Engineer: This site mixes exposed hydrophobic side chains with acidic and basic ones, mostly on helices, so a binder has to cover the former while accommodating both kinds of charge. The target is an ATP cone domain-containing protein from Clostridiaceae, and the binder is a nanobody.

Target: MKVIKRDGRTQEFDISKIMVSIERSSDDAGNPMTSSDILNVSEDIKNKIWKDFKNKVGYNDIRNIVIEELTNAGFESVSKAYESQ

Starting nanobody: QVQLVESGGGLVQAGGSLRLSCAASGSIFSILSMGWYRQAPGKQREVVATSAIDEPPRYADSVKGRFTISRDNDKNTVDLQMNNLKPEDTADYYCRALVQLSSGNYGLYWGQGTQVTVSS

Analyst: All structures and outcomes here are computed predictions about the interface, not measurements. Numbering is sequential along each chain. Each trial changes the nanobody and is compared with the baseline, the best design so far.

Engineer: Ser30 in CDR1 has no steady contact. Arg58 in CDR2 pairs with target Asp28 but lies against the like-charged Arg24. Does Ser30Arg+Arg58Lys at least match the baseline?

Analyst: It is predicted to surpass it, and both changes carry forward. Arg30 forms a salt bridge with target Asp14 and a hydrogen bond to Ser16. Lys58 keeps its contacts without the close like-charge approach, and binder Thr50 gains a hydrogen bond to Arg24. Better charge matching at either position could explain it.

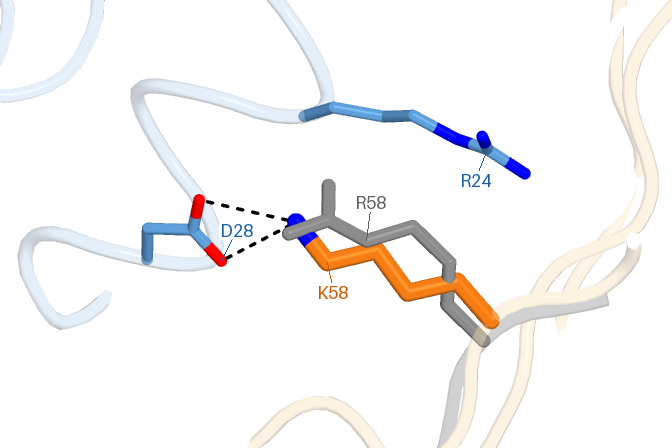
Arg58Lys beside target Arg24 and Asp28, with the old side chain gray, the new one orange and target residues blue. Throughout, dashed lines are the polar contacts of just the one model drawn; the text counts only contacts that most of the models share.

Engineer: Tyr106 in CDR3 rests on target Ile15 and Met19. Does Tyr106Leu weaken binding?

Analyst: Yes, in the prediction, so Tyr stays. Leu keeps Met19 but trades Ile15 for Ile38 and Leu39, while binder Leu98 and Leu108 each lose a contact. The broad ring probably fits this patch better.

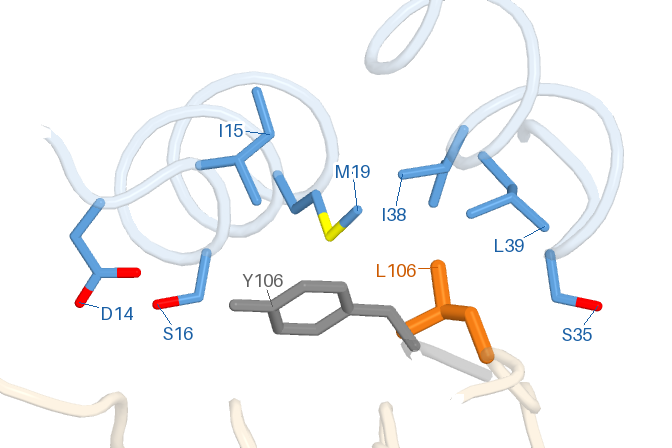
Tyr106Leu with target residues including Ile15, Met19, Ile38 and Leu39.

Engineer: Leu32 in CDR1 touches target Ser16. Is Leu32Pro bad news?

Analyst: No, predicted binding rises, and Pro joins the baseline. It still touches Ser16. Binder Tyr106 gains Ser16 and Leu108 gains Leu39, though Arg96 loses its salt bridge to target Asp27 and some packing is lost. Proline may stiffen the loop in a useful shape.

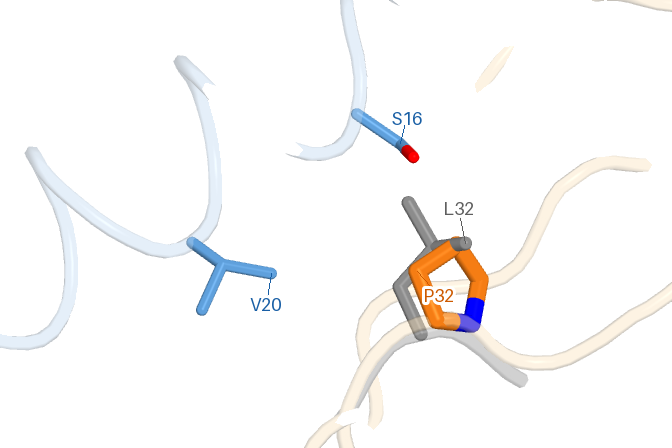
Leu32Pro near target Ser16 and Val20.

Engineer: Phe29 in CDR1 makes no lasting contact. With Phe29Ser, is binding predicted to drop?

Analyst: No, it should stay about level. Ser makes no steady contact either, and the baseline stands.

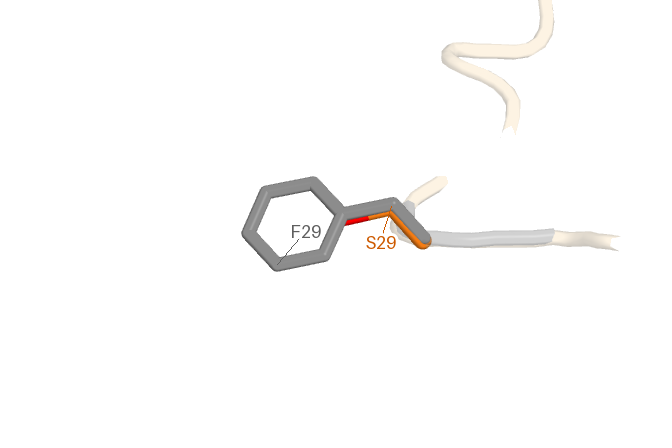
Phe29Ser, with no target residue near enough to draw.

Engineer: In CDR3, Leu98 covers target Met19, and Tyr106 covers Ile15, Ser16 and Met19. Does Leu98Lys+Tyr106Arg hold up?

Analyst: No, it is predicted to fall far short. No reliable bound arrangement emerges, so the new contacts are unknown. Putting two charges on a hydrophobic patch is plausibly costly.

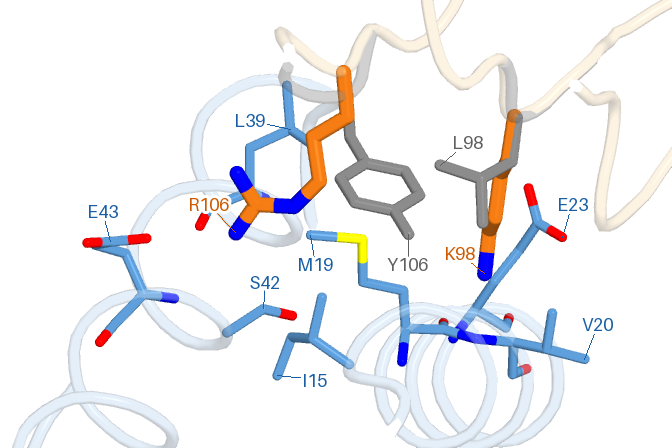
Leu98Lys+Tyr106Arg laid onto the baseline's pose, near target Ile15, Met19, Val20 and Glu23.

Engineer: Phe29 and CDR2's Ile53 lack steady contacts, Ser51 grazes target Arg24, and CDR3's Leu108 meets Ser35, Ile38 and Leu39. Does Phe29Ser+Ser51Ala+Ile53Asp+Leu108Phe make a weaker binder?

Analyst: A stronger one, as modelled, and all four carry forward. Phe108 keeps those contacts and adds target Glu23, though binder Ser33 loses its hydrogen bond there. Ser29 stays clear, Ala51 grazes Arg24, and Asp53 brushes target Lys17. The ring may fill the space better, but the credit belongs to the set.

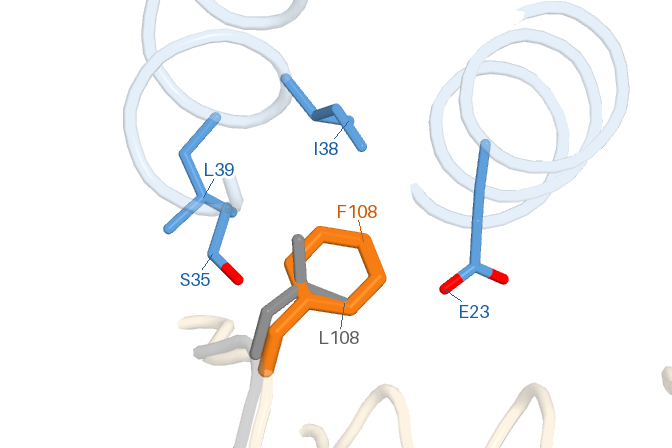
Leu108Phe against target Glu23, Ser35, Ile38 and Leu39.

Engineer: Pro32 touches target Ser16, Lys58 meets Arg24 and Asp28, and Phe108 has the contacts just described. Ser103 in CDR3 has no steady partner. Is Pro32Leu+Lys58Arg+Ser103Val+Phe108Leu bad news?

Analyst: Yes, predicted binding suffers badly. Leu32 keeps Ser16 and Val103 stays clear, but Leu108 holds only Ser35. Arg58 again crowds target Arg24, and binder Thr50 loses its hydrogen bonds there. Thinner packing and repulsion probably both contribute.

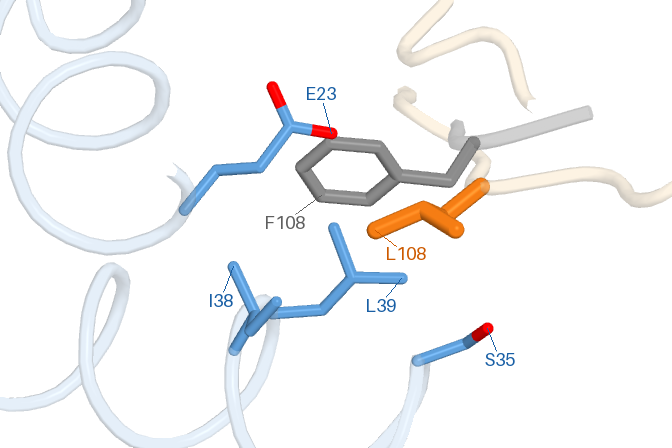
Phe108Leu with target Glu23, Ser35, Ile38 and Leu39.

Engineer: Take the same starting contacts, plus Asp53 brushing target Lys17. Would binding drop with Pro32Leu+Asp53Ser+Ser103Thr+Phe108Met?

Analyst: Yes, a steep drop is predicted. Leu32 keeps Ser16, Ser53 and Thr103 have no steady partners, and Met108 misses Leu39. Binder Asp54 also loses its salt bridge to Lys17. Gains at target Glu23 and Asp27 apparently fail to compensate.

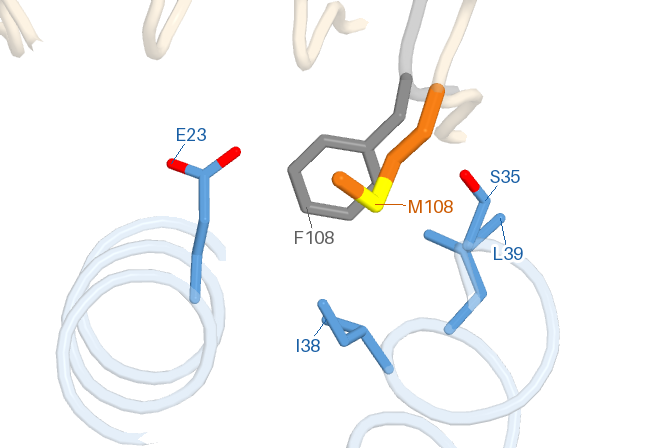
Phe108Met with target Glu23, Ser35, Ile38 and Leu39.

Engineer: Ser33 in CDR1 skims target Val20 and Glu23, and Ala52 in CDR2 sits on Val20. Does Ser33Arg+Ala52Phe clear the bar?

Analyst: No, it is predicted to fall short. Arg33 gains a salt bridge to Glu23 and both new residues contact Val20, but binder Thr50 and Pro56 lose their hydrogen bonds to target Arg24. The added bulk may displace CDR2.

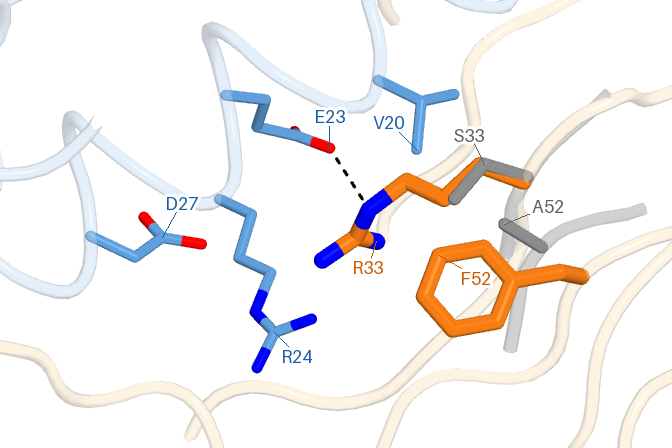
Ser33Arg+Ala52Phe near target Val20, Glu23, Arg24 and Asp27.

Engineer: Arg30 holds target Asp14 and Ser16, Asp54 pairs with Lys17, and Thr50 and Pro56 hydrogen-bond to Arg24. Does Arg30Phe+Thr50Ile+Asp54Glu+Pro56Arg weaken binding?

Analyst: Yes, it is computed to be weaker. Glu54 keeps the salt bridge, but Phe30 disengages, and Ile50 and Arg56 only graze the target. The lost polar contacts are the likely cost.

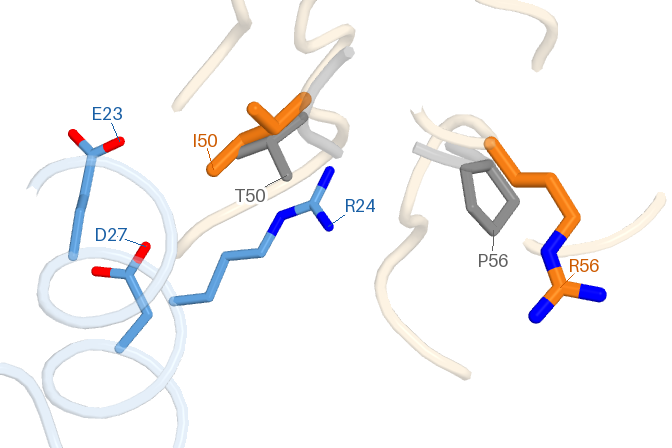
Thr50Ile+Pro56Arg near target Glu23, Arg24 and Asp27.

Engineer: Besides Arg30's contacts, Pro57 in CDR2 grazes target Arg24, Leu98 covers Ser16 and Met19, and Tyr106 covers those and Ile15. Is Arg30Leu+Pro57Asn+Leu98Tyr+Tyr106Ile bad news?

Analyst: Yes, expected binding falls sharply. Leu30 disengages, Asn57 still only grazes, Tyr98 keeps just Met19, and Ile106 meets Met19 and Leu39. Together they give up Asp14, Ile15 and Ser16, which may explain the loss.

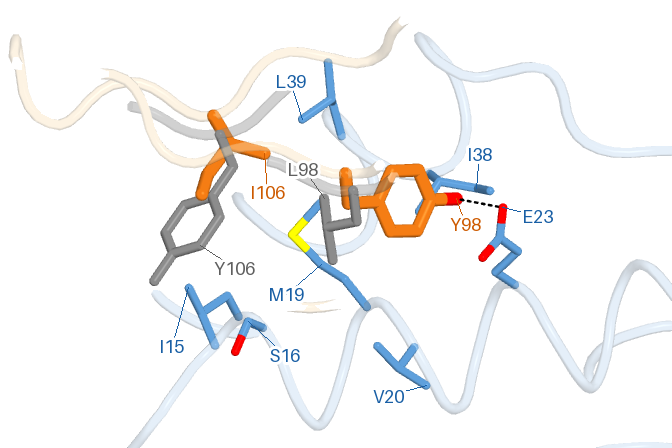
Leu98Tyr+Tyr106Ile with target residues including Ile15, Ser16, Met19 and Leu39.

Engineer: Arg96 in CDR3 pairs with target Glu23 and hydrogen-bonds to Ser35, and Glu55 in CDR2 skims Arg24. Arg30 and Phe108 sit as before. Would Arg30His+Glu55Ser+Arg96Ala+Phe108Met lower binding?

Analyst: Yes, a drop is predicted. His30 and Ala96 make no steady contacts, Ser55 still skims, and Met108 keeps only Ser35 and Ile38. Losing both salt bridges probably contributes.

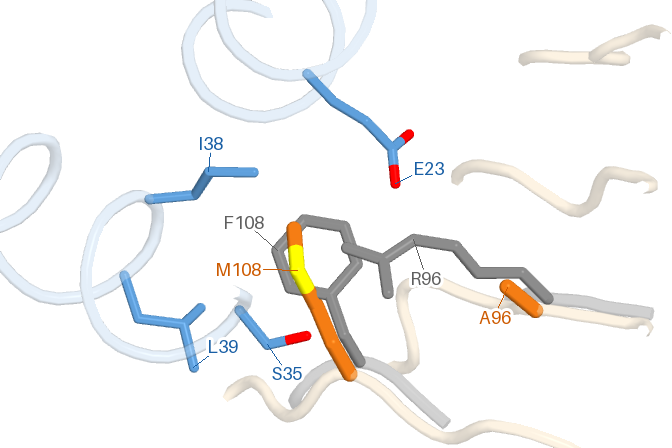
Arg96Ala+Phe108Met near target Glu23, Ser35, Ile38 and Leu39.

Engineer: Asp54 pairs with target Lys17. Does Asp54Glu alone meet the bar?

Analyst: Yes, it is predicted to roughly match the baseline, which keeps Asp. The salt bridge survives the longer side chain, suggesting that this change's earlier companions caused that trial's loss.

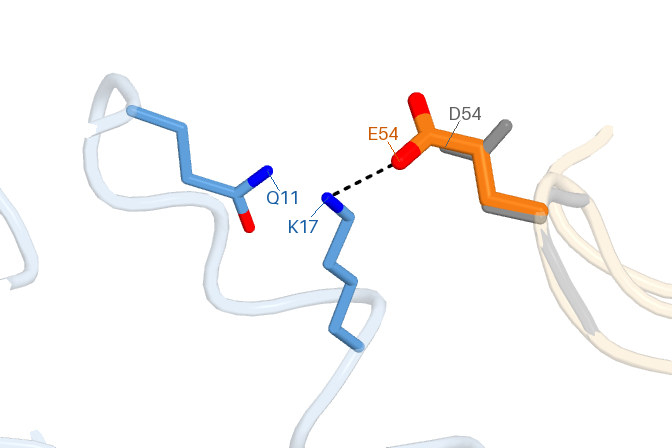
Asp54Glu near target Gln11 and Lys17.

Engineer: Gly107 in CDR3 just brushes target Leu39. Does Gly107Ile weaken binding?

Analyst: No, it is about equivalent as modelled, and Gly stays. Ile also only brushes Leu39, so its bulk seems to add little packing.

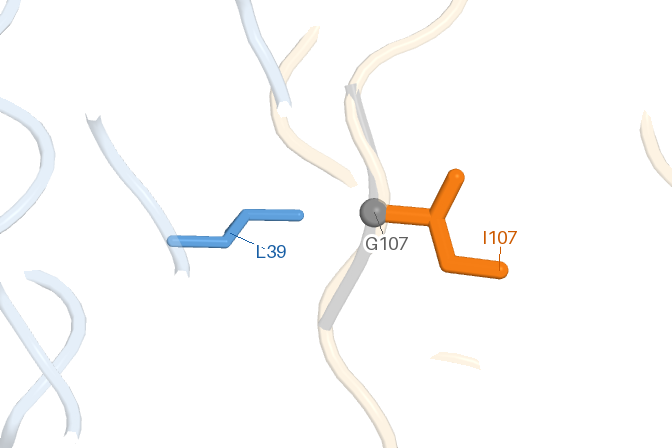
Gly107Ile near target Leu39.

Engineer: Phe108 lies against target Glu23, Ser35, Ile38 and Leu39. Is Phe108Asn bad news?

Analyst: Yes, predicted binding suffers. Asn keeps only Ser35. This single change supports the value of the ring, since a small polar amide is a poor cover for Ile38 and Leu39.

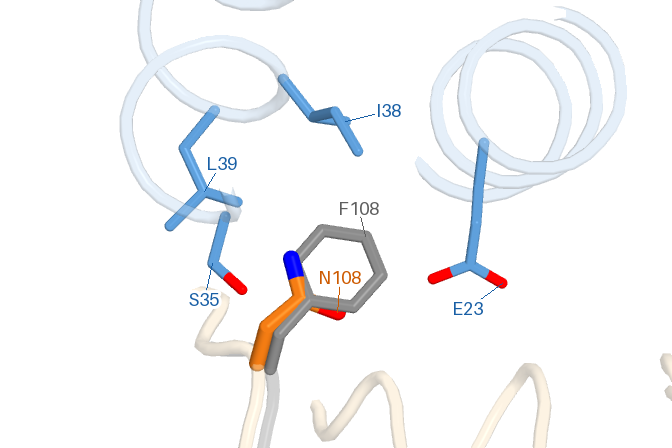
Phe108Asn with target Glu23, Ser35, Ile38 and Leu39.

Engineer: Pro32 touches target Ser16, and Arg96 links Glu23 and Ser35. With Pro32Tyr+Arg96His, does binding drop?

Analyst: It is predicted to. His96 offers Glu23 a hydrogen bond in place of a salt bridge and misses Ser35. Tyr32 touches Ser16, but binder Arg30 and Tyr106 lose their hold on it. Either change could be responsible.

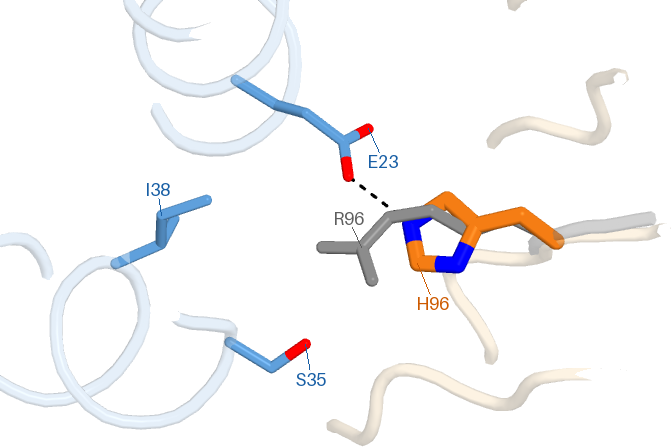
Arg96His near target Glu23, Ser35 and Ile38.

Engineer: Pro32 and Tyr106 share target Ser16, Tyr106 also covers Ile15 and Met19, Ser33 skims Val20 and Glu23, and Thr50 bonds to Arg24. Does Pro32Leu+Ser33Asp+Thr50Ser+Tyr106Asn match the baseline?

Analyst: No, it is predicted to fall far short. Leu32 keeps Ser16, but Asp33 puts negative charge beside Glu23, Ser50 loses the backbone hydrogen bond to Arg24, and Asn106 keeps only Met19. Repulsion and lost packing probably add up.

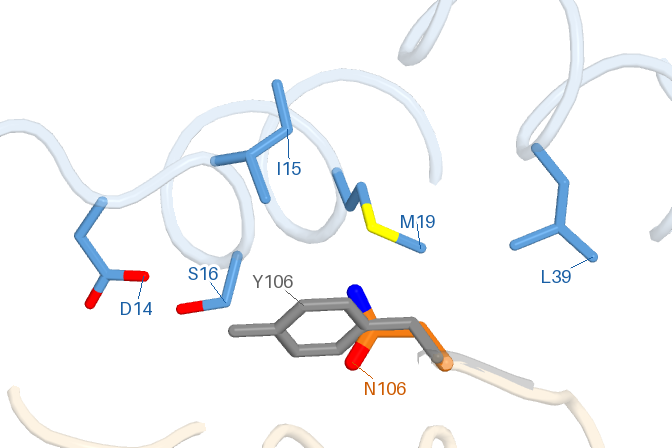
Tyr106Asn with target residues including Ile15, Ser16 and Met19.

Engineer: Pro32 rests on target Ser16. Does Pro32Leu by itself make a weaker binder?

Analyst: Yes, by prediction, so Pro stays. Leu still touches Ser16, while binder Leu98 loses it. The contacts explain little, though a stiffer loop with proline fits both this and the Tyr variant.

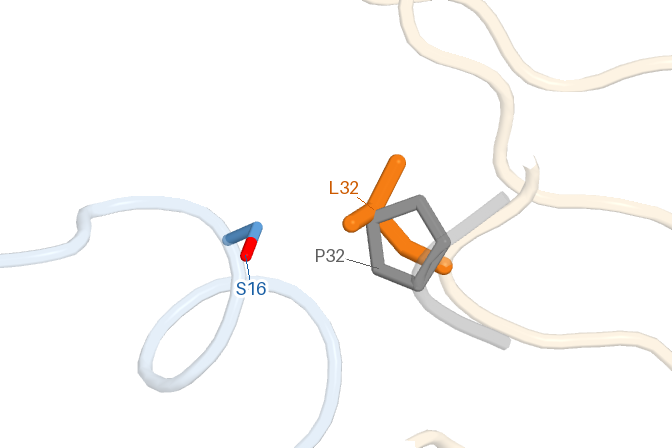
Pro32Leu beside target Ser16.

Engineer: Which design comes out best?

Analyst: The one carrying Phe29Ser+Ser30Arg+Leu32Pro+Ser51Ala+Ile53Asp+Arg58Lys+Leu108Phe. It is predicted to bind far better than the start, with a confidently modelled interface.

Best design: QVQLVESGGGLVQAGGSLRLSCAASGSISRIPSMGWYRQAPGKQREVVATAADDEPPKYADSVKGRFTISRDNDKNTVDLQMNNLKPEDTADYYCRALVQLSSGNYGFYWGQGTQVTVSS

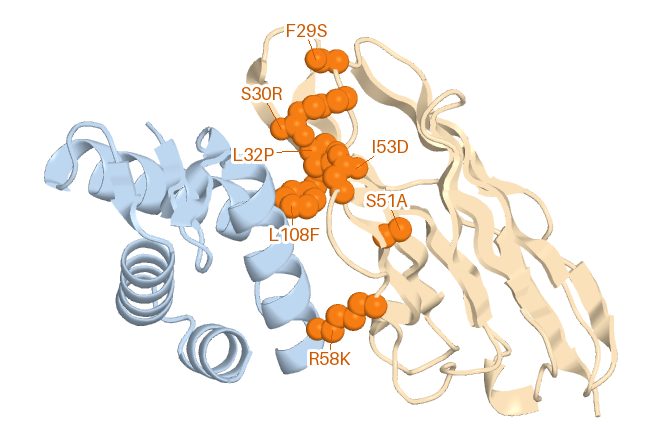
The final complex, with the target pale blue, the binder pale orange and side chains differing from the start as orange spheres.

Engineer: What does this target want from a binder?

Analyst: The predictions favor hydrophobic cover from CDR3: Leu98 and Tyr106 over target Met19 and its neighbors, and Phe108 over Ile38 and Leu39. In CDR1 they favor proline at 32.

Around that they favor matched charges, though much of the evidence comes from combined changes: binder Arg30 for target Asp14, Asp or Glu at 54 for Lys17, Lys58 for Asp28, and Arg96 for Glu23. Binder Thr50 and the Pro56 backbone hydrogen-bond to target Arg24, while framework Tyr37 and Val47, never varied, cover Asp27.

They disfavor charges at binder positions 98 and 106 together, smaller replacements for the two CDR3 rings, combined bulk at 33 and 52, and like charges beside target Glu23 or Arg24. Positions 29 and 107 tolerate the changes tried, with no predicted gain.